Engineer: Let's start with the two chains. The target is the ABC-three component systems C-terminal domain-containing protein from Acetobacteraceae, possibly one domain of it.
Target sequence: MIGGKDQAGASAGGDIVGRDKRTHISVDLRRNINGQKIDALKERLLAEINNDTQVGEIIDDLQRYNNRRKSYDGIDGLEPKLRAAQRDSEILDAIEQKEMFAKLLTKWTLYASAQEIFAHLLSLAVHEFRMQIQPLLADLDRQTYNDLVTHRIIRPLMDEIGDCPLNMDAMVTMGLYYWLAEQCFVRWHA
The starting binder is a nanobody.
Starting sequence: DVQLVESGGGVVQPGGSLRLSCVASGYTVGTNVNGWYRQAPGKEREKVAHIFPDGSTSYADSAKGRFTISRDESKNTVYLQMNSLRPEDTAAYYCRAIPPSLFGSYWGQGTLVTVSS

Computed backbone of the complex, before any changes:
């Protein structure tokens, strides 16, 4: 193990004892509350579909992901980013999956509840990447990286989505992850 | 302090079996991703297997069907059962724990497995 870098010591915030414990409990409670919230959103989405209740604008929480973050390396687009990270073998599948998610996003943002569901899933994916994957990137071989992304991001997102009209399977959910990389919310280098 | 101590390595003939053990202290094995990795002389360290908190597992292609990762929470121990061993399995084997946090990962010191006639 390489010292300092492997220790998320730079993230040494959160050692305030009481707050750390409360934050941990709040995260657990938030998962339960988020589960109840997403179930309510799914019910509202069904009603919006049945009544054809469409909206003309994108909520702020979703719009932040449409506004691409600044590219630190000047490399634009998913394919060039994968090449720059020496992940050329992923390119065809990644582009296909990202396009599947992008089409799903475009189709469903006509409904307010779907926008809220997407904003929730995107925020969860970014949060989990930053907390669970990004600090380890320098210490991860490709297979370990794939395992962690699958088990810490993709499967939890699929569990969170559950049964709903959005019909997000593993390929589309992986597409959400690659879409975030294209939007510069996920980075594979430093 | 988290410590991982591997044991069970040795010399074995092709087709033989070995069981590696990784005894953990300073954490509970059921709360982390645990894995086995190996490094043959002159090669990069590679994943062999992971076991996740929910009990699911993942294997490198070279290990599928021959190796089984498991854990015993009462002994705070992770195992790698290696069957049908081949000379290509000769390597130093390392236990790893990857906690669900910003903190890095932990490695054992390694145990040597030699598969030879």
């Amino acid at each position: 193990m390489i010292g300092g870098k492997d220790q998320a010591g730079a993230s040494a915030g959160g050692d305030i004892v009481g707050r750390d414990k409360r934050t941990h409990i709040s995260v657990d409670l938030r998962r339960n509350i988020n589960g109840q919230k997403i179930d309510a959103l799914k019910e509202r989405l069904l009603a919006e579909i049945n009544n054809d209740t469409q909206v003309g604008e994108i909520i702020d929480d979703l719009q932040r992901y449409n506004n691409r973050r600044k590219s630190y390396d000047g490399i634009d687009g998913l394919e060039p980013k994968l090449r720059a990270a020496q992940r050329d073998s992923e390119i065809l599948d990644a582009i296909e999956q990202k396009e599947m998610f992008a089409k799903l996003l475009t189709k469903w943002t006509l409904y307010a509840s779907a926008q809220e569901i997407f904003a929730h899933l995107l925020s969860l994916a970014v949060h989990e990447f930053r907390m669970q994957i990004q600090p380890l990137l320098a210490d991860l071989d490709r297979q370990t990286y794939n395992d962690l992304v699958t088990h810490r991001i993709i499967r939890p997102l699929m569990d969170e989505i559950g049964d709903c009209p959005l019909n997000m399977d593993a390929m589309v959910t992986m597409g959400l992850y690659y879409w975030l990389a294209e939007q510069c919310f996920v980075r594979w280098h430093a | 302090d988290v410590q991982l101590v591997e044991s069970g390595g040795g010399v074995v003939q092709p087709g033989g079996s070995l069981r590696l053990s990784c005894v953990a202290s300073g954490y509970t094995v059921g709360t982390n991703v645990n894995g086995w990795y190996r490094q043959a002389p002159g090669k990069e360290r590679e994943k062999v297997a992971h076991i996740f908190p929910d009990g699911s597992t993942s294997y490198a292609d070279s290990a599928k069907g021959r190796f089984t990762i498991s854990r015993d929470e009462s002994k705070n121990t992770v195992y790698l059962q290696m069957n049908s061993l081949r000379p290509e399995d000769t390597a130093a084997y390392y236990c790893r724990a990857i906690p669900p946090s910003l903190f890095g990962s932990y490695w054992g010191q390694g145990t040597l497995v030699t598969v030879s006639s």
How does it sit?

Analyst: First, a caution: the structures and outcomes here are all computed by a structure prediction model, and no assay has tested them. Residues are numbered sequentially along each chain. The modelled site is mostly helical, with a short loop at the target's L140 and D141. On the binder, CDR3 does much of the work. R96 forms a salt bridge with the target's D139, S105 hydrogen-bonds to the same aspartate, and L102 packs against M131. The backbones of I98 and P99 bond to R152, and that of P100 to Q132. In CDR2, F52 lies against D147 and H151, while H50 and S58 hydrogen-bond to D147. From the framework, K47 pairs with D147 and Y37 bonds to T144.

Engineer: Round one is L102K, in CDR3. What happens when that leucine becomes a lysine?

Analyst: Predicted binding is stronger, so K102 enters the parent sequence. The contacts don't explain it well: leucine's packing on the target's M131 disappears, the lysine finds no steady partner, and the pose shifts. Perhaps a charged side chain is simply better suited than a greasy one to a spot with so little to hold.

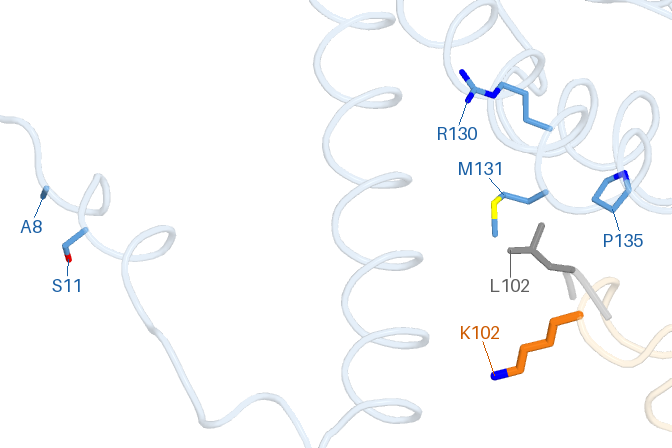
L102K in close-up, with the old side chain gray, the new one orange, and target residues including M131 and P135 blue. The close-ups each come from a single predicted structure, whose polar contacts are dashed; only those that persist from model to model count as bonds in the text.

Engineer: Next come three mutations together: F52Y/I98L/G104A. The first is in CDR2, the others in CDR3.

Analyst: The triple mutant is far less likely to bind, by the model, and the parent sequence stays. Before the change, F52 packs on the target's D147 and H151, I98 offers a backbone hydrogen bond to R152, and G104 only grazes L136. Afterwards the model can't place the binder reliably, so there are no new contacts to read. With three mutations at once, the blame can't be assigned.

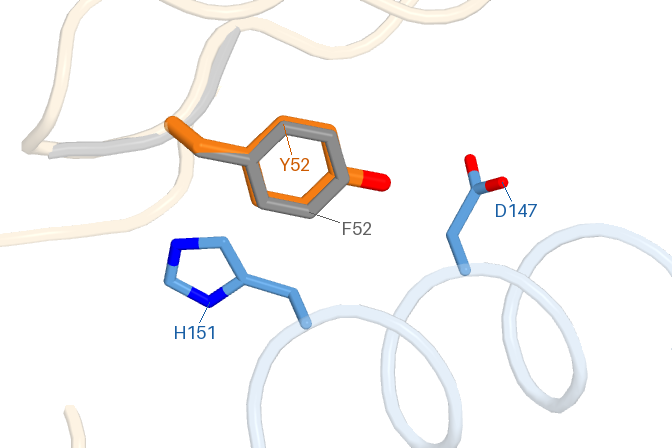
F52Y from the triple mutant, laid onto the earlier design's pose, with the target's D147 and H151.

Engineer: Then take F52Y by itself. Does the CDR2 ring tolerate a hydroxyl?

Analyst: Not according to the prediction: the single mutant is far inferior by the score and is dropped. Once more the model gives no dependable placement. Tyrosine keeps the aromatic ring that packs on the target's D147 and H151 but adds a polar group, which this spot may not accommodate. This mutation alone is enough for a large loss, though I98L and G104A remain unjudged.

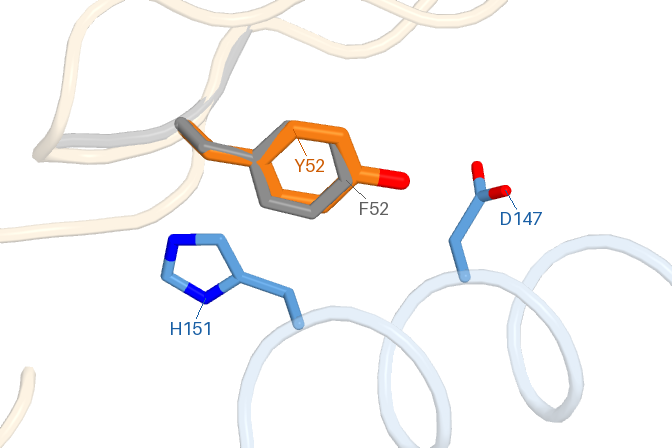
The single mutation F52Y laid onto the earlier design's pose, beside the target's D147 and H151.

Engineer: What about its neighbor, P53R? That puts a long, positive side chain in CDR2.

Analyst: It is predicted to bind far more weakly, and P53 stays. The proline has no steady target contact at this stage, so no lost contact accounts for the drop, and the variant's own pose is too uncertain to interpret. The arginine's added bulk and charge may be unwelcome so close to the target.

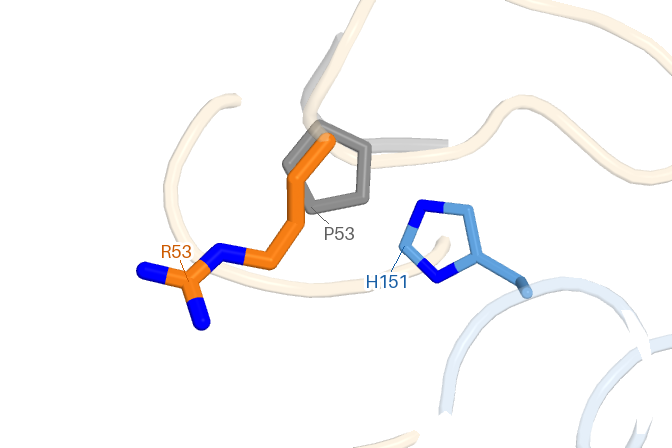
P53R laid onto the earlier design's pose, with the target's H151.

Engineer: Back to CDR3, with P99I. One greasy residue replaces another.

Analyst: Predicted binding is much weaker, so the parent sequence keeps its proline. P99 only skims the target's R152, and with isoleucine the model no longer settles on a trustworthy arrangement. Neither side chain is polar, so polarity can't be the reason, and the contacts offer no other.

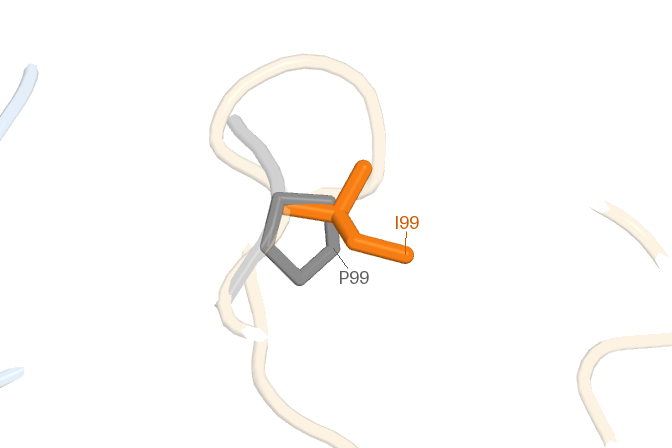
P99I laid onto the earlier design's pose, with no target residue near enough to be drawn.

Engineer: G30S moves us to CDR1. Does a small hydroxyl matter there?

Analyst: Hardly at all: predicted binding is about the same, and the mutation isn't adopted on its own. Neither glycine nor serine makes a steady contact with the target. The pose shifts somewhat, but a near-neutral result fits a position that sits off the interface.

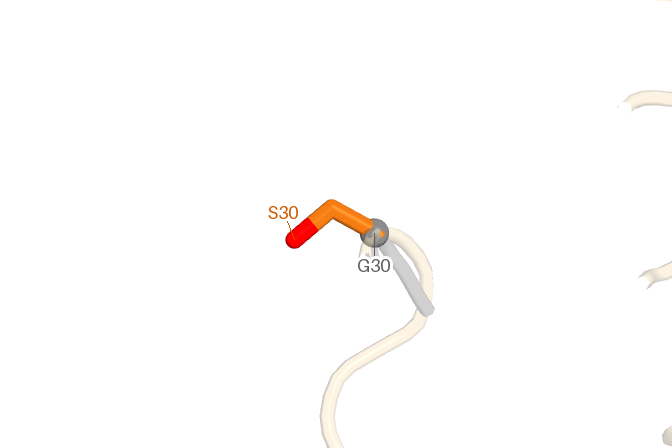
G30S, with the old binder laid onto the new pose and no target residue near enough to be drawn.

Engineer: Now G30S returns alongside two CDR3 mutations, as G30S/F103K/G104A.

Analyst: The trio is predicted to bind more tightly, and all three mutations join the parent sequence. F103 had no steady contact, whereas K103 packs on the target's P135. A104 brushes L136 and D139, where glycine touched only L136. Elsewhere, S101 gains hydrogen bonds to Q132, and R96 shows its salt bridge with D139. G30S made little difference alone in the previous background, so the gain may come from the CDR3 pair, but nothing separates F103K from G104A.

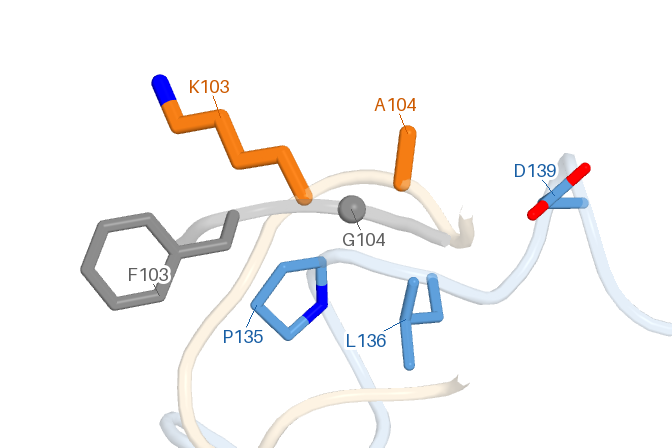
F103K and G104A, with the old binder laid onto the new pose, near the target's P135, L136 and D139.

Engineer: V33I adds a single carbon in CDR1. Is there room for it?

Analyst: Apparently not, since this variant is far less likely to bind, by the model. V33 stays. The valine packs on the target's L148, while the isoleucine merely grazes L148 and R152. Both are greasy, so size is the likelier problem.

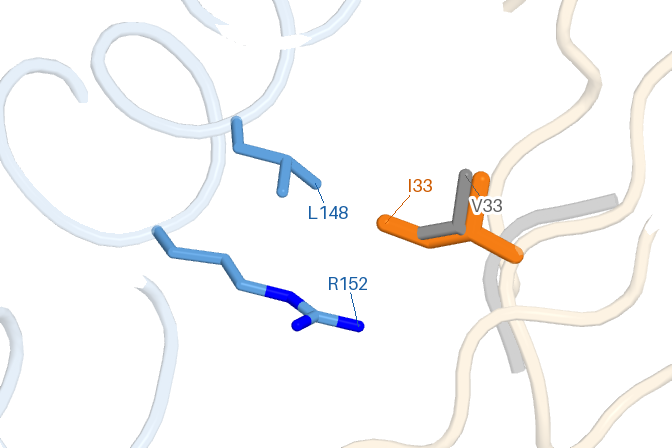
V33I in close-up, with the target's L148 and R152.

Engineer: K102L restores the original CDR3 leucine, now in the updated parent sequence. Does it matter any more?

Analyst: It does: the reversal is far inferior by the score, so K102 remains. Both side chains make only glancing contact, the lysine with the target's P135 and L136, the leucine with P135 alone. The clearer change is next door, where S101 loses its hydrogen bonds to Q132 as the pose shifts. That loss may contribute, and lysine is now favored over leucine in two backgrounds.

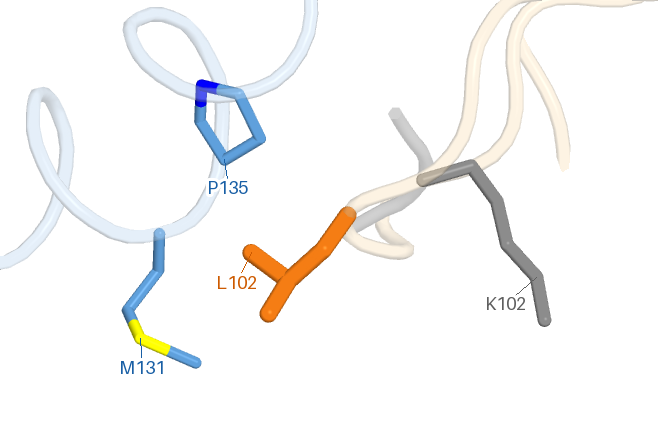
K102L in close-up, with the target's M131 and P135.

Engineer: Does the new background also change the verdict on F52Y?

Analyst: No, predicted binding is again far weaker, and the phenylalanine is kept. In the current parent sequence F52 still packs on the target's D147 and H151, and with tyrosine the model again fails to commit to a pose. The same inference holds: an aromatic ring suits this spot, but the extra polar group seems not to.

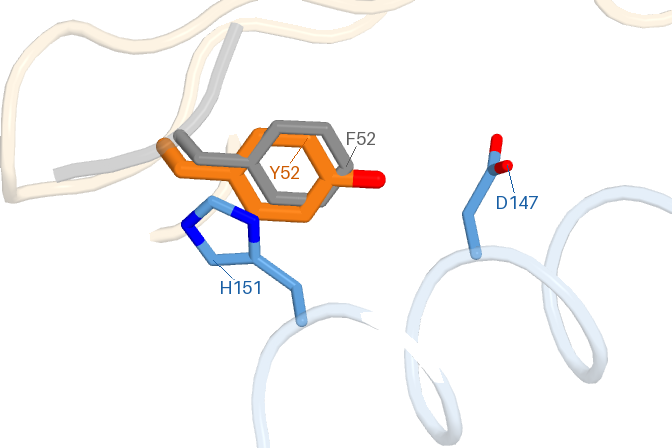
F52Y in the updated binder, with the target's D147 and H151.

Engineer: S56Y, also in CDR2, swaps a small side chain for a large aromatic one.

Analyst: It is predicted to bind more weakly, though the drop is not among the largest, and S56 stays. The serine only brushes the target's H151 and R155, while the tyrosine packs properly on H151. Yet the binder adopts a different pose to do so. The bulk may gain a local contact at the expense of the overall fit.

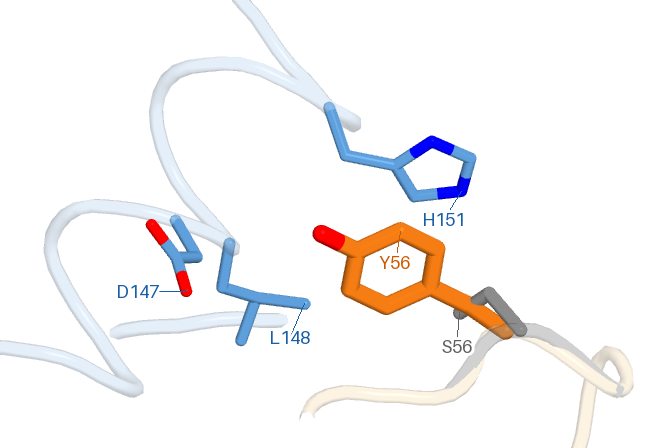
S56Y, with the old binder laid onto the new pose, near the target's D147, L148 and H151.

Engineer: I98L appeared earlier in a triple mutant. What does it do alone, in CDR3?

Analyst: This time the variant is superior by the score, and L98 enters the parent sequence. Isoleucine's backbone bonded to the target's R152. With leucine, the backbone bonds to Q132 instead and the side chain packs on L136. The pose shifts, so F52 also reaches L148 and R152, and P53 packs on R152. S101 gives up its bonds to Q132. The two side chains are equally greasy, so leucine's different shape may be what lets it meet L136.

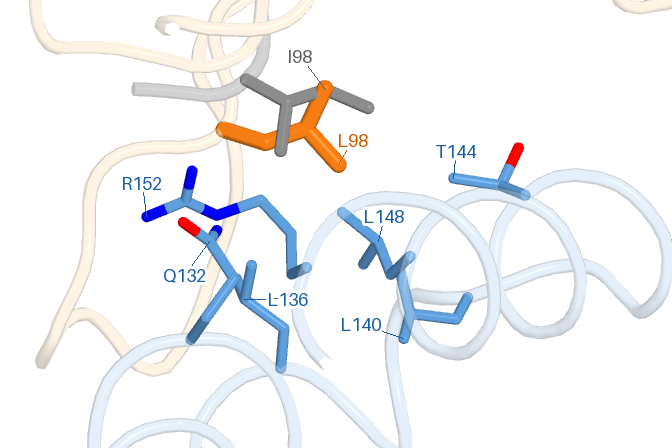
I98L in close-up, with target residues including Q132, L136 and R152.

Engineer: R96W replaces a charged CDR3 residue with a large aromatic one.

Analyst: Predicted binding falls sharply, and R96 is retained. The arginine forms salt bridges with the target's D139 and D141 and hydrogen-bonds to the backbone of D139. Tryptophan has no positive charge to offer those aspartates, which probably explains much of the loss. Its own pose is too uncertain to show what it does instead.

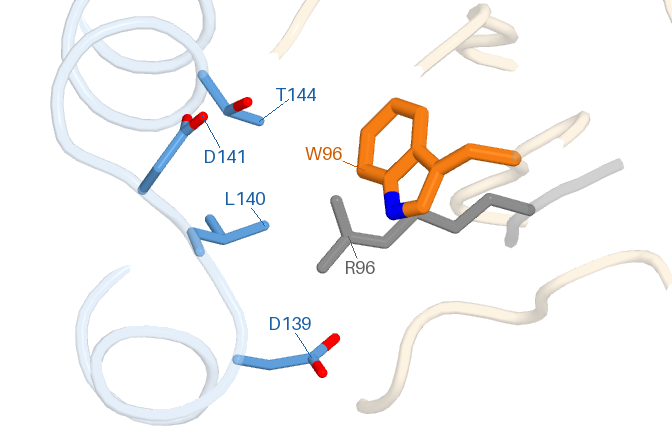
R96W in close-up, with the target's D139, L140, D141 and T144.

Engineer: Another triple: V33G/S56T/L98A, spanning CDR1, CDR2 and CDR3.

Analyst: The combination is far less likely to bind, by the model, and none of it is carried forward. In the parent sequence, V33 packs on the target's L148 and R152, S56 hydrogen-bonds to H151, and L98 packs on L136. Glycine and alanine would both strip away greasy surface, a plausible cause, but the three effects can't be separated and the variant has no reliable pose.

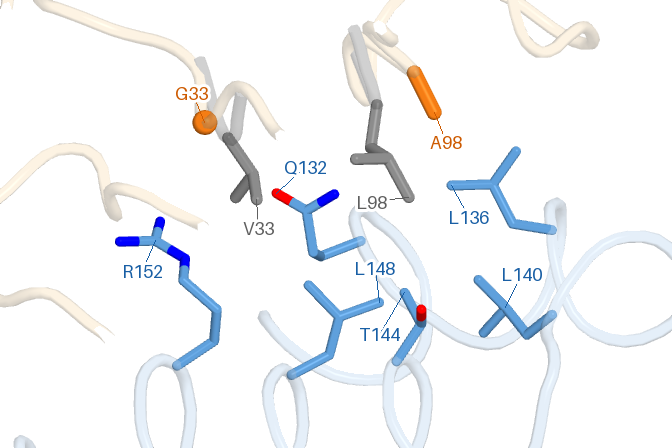
V33G and L98A laid onto the earlier design's pose, with target residues including L136, L148 and R152.

Engineer: S105L, near the end of CDR3, trades a polar side chain for a greasy one.

Analyst: That is predicted to bind far more weakly, so the serine stays. S105 hydrogen-bonds to the target's D139 through both its side chain and its backbone. Leucine's side chain can't form such a bond, and it would put a greasy group beside an acidic residue. That mismatch is a likely reason, although the model can't place the variant with confidence.

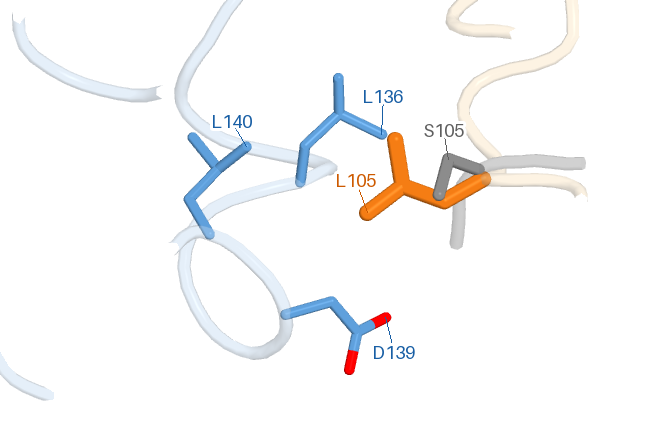
S105L in close-up, with the target's L136, D139 and L140.

Engineer: S101T is a gentler mutation in the same loop: still a hydroxyl, slightly more bulk.

Analyst: Even so, it is inferior by the score, if not drastically, and S101 is kept. The serine's backbone bonds with the backbone of the target's M131, and threonine loses that contact. K47 gains packing on D147, which evidently doesn't compensate. The added bulk may disturb how closely the loop approaches.

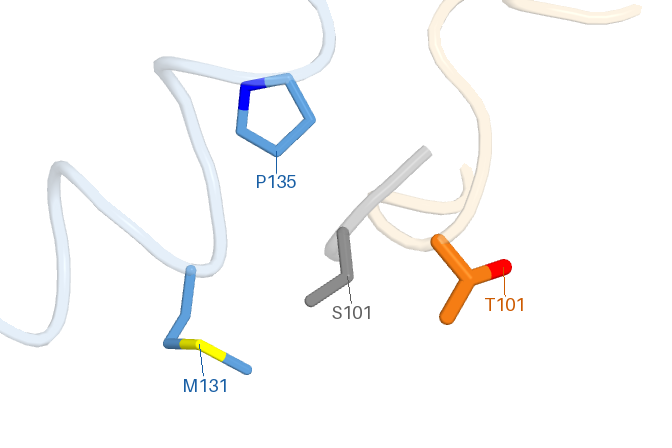
S101T in close-up, with the target's M131 and P135.

Engineer: And K102V? It tests a smaller greasy residue where leucine has already been tried.

Analyst: Predicted binding is much weaker, and K102 holds its place. Valine loses even the lysine's light touch on the target's P135 and L136. The pose shifts: F52 leaves L148 and R152, and P53 leaves R152. New packing by K47, P99 and P100 doesn't make up for it. As with leucine, an uncharged, greasy side chain seems a poor match here.

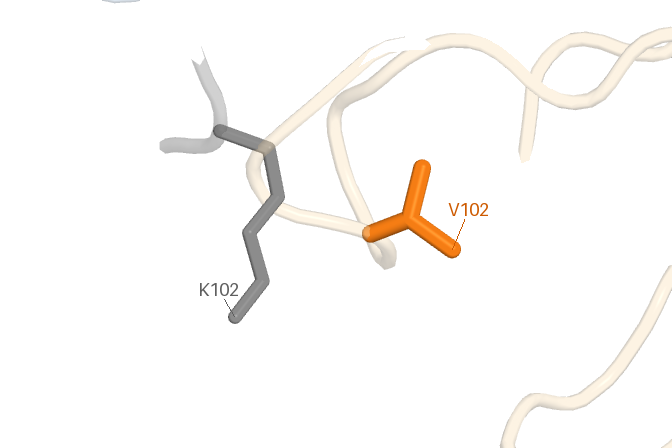
K102V, with the old binder laid onto the new pose and no target residue near enough to be drawn.

Engineer: So which sequence is the overall best?

Analyst: The parent sequence that emerged from I98L. It carries G30S/I98L/L102K/F103K/G104A relative to the start, and its predicted binding is far stronger than the starting design's.
Final sequence: DVQLVESGGGVVQPGGSLRLSCVASGYTVSTNVNGWYRQAPGKEREKVAHIFPDGSTSYADSAKGRFTISRDESKNTVYLQMNSLRPEDTAAYYCRALPPSKKASYWGQGTLVTVSS

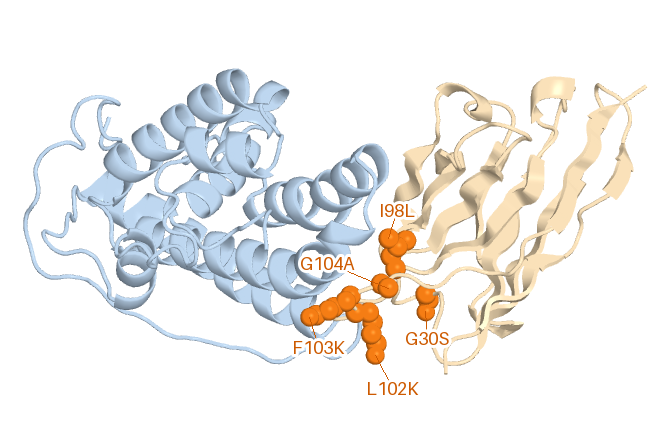
The whole final complex, with the target pale blue, the binder pale orange, and the side chains that differ from the start as orange spheres.

Engineer: What does this target want from a binder?

Analyst: The predictions favor matching its acidic residues first. Keep a positive side chain at 96 for D139 and D141, and a small polar one at 105 for D139. K47, H50 and S58 all engage D147, and Y37 bonds to T144; none of these was varied, so keeping them is sensible but untested.

The greasy contacts need a close fit. Position 52 favors phenylalanine over tyrosine. Position 33 favors valine over the larger isoleucine, and glycine fared badly there, though only in a combination. Leucine at 98 beats isoleucine and reaches L136; alanine was tried only in that same combination.

Elsewhere in the loops, the predictions favor lysine at 102 over leucine or valine, serine at 101 over threonine, and serine at 56 over tyrosine. They also favor keeping the prolines at 53 and 99, at least over arginine and isoleucine respectively. K103 and A104 came in together with S30, so their separate value is unknown, while S30 alone looked neutral.

What to avoid, then, is losing the charge at 96, putting grease at 102 or 105, and adding bulk at 33, 56 or 101. A new local contact isn't enough if the rest of the binder has to move to make it.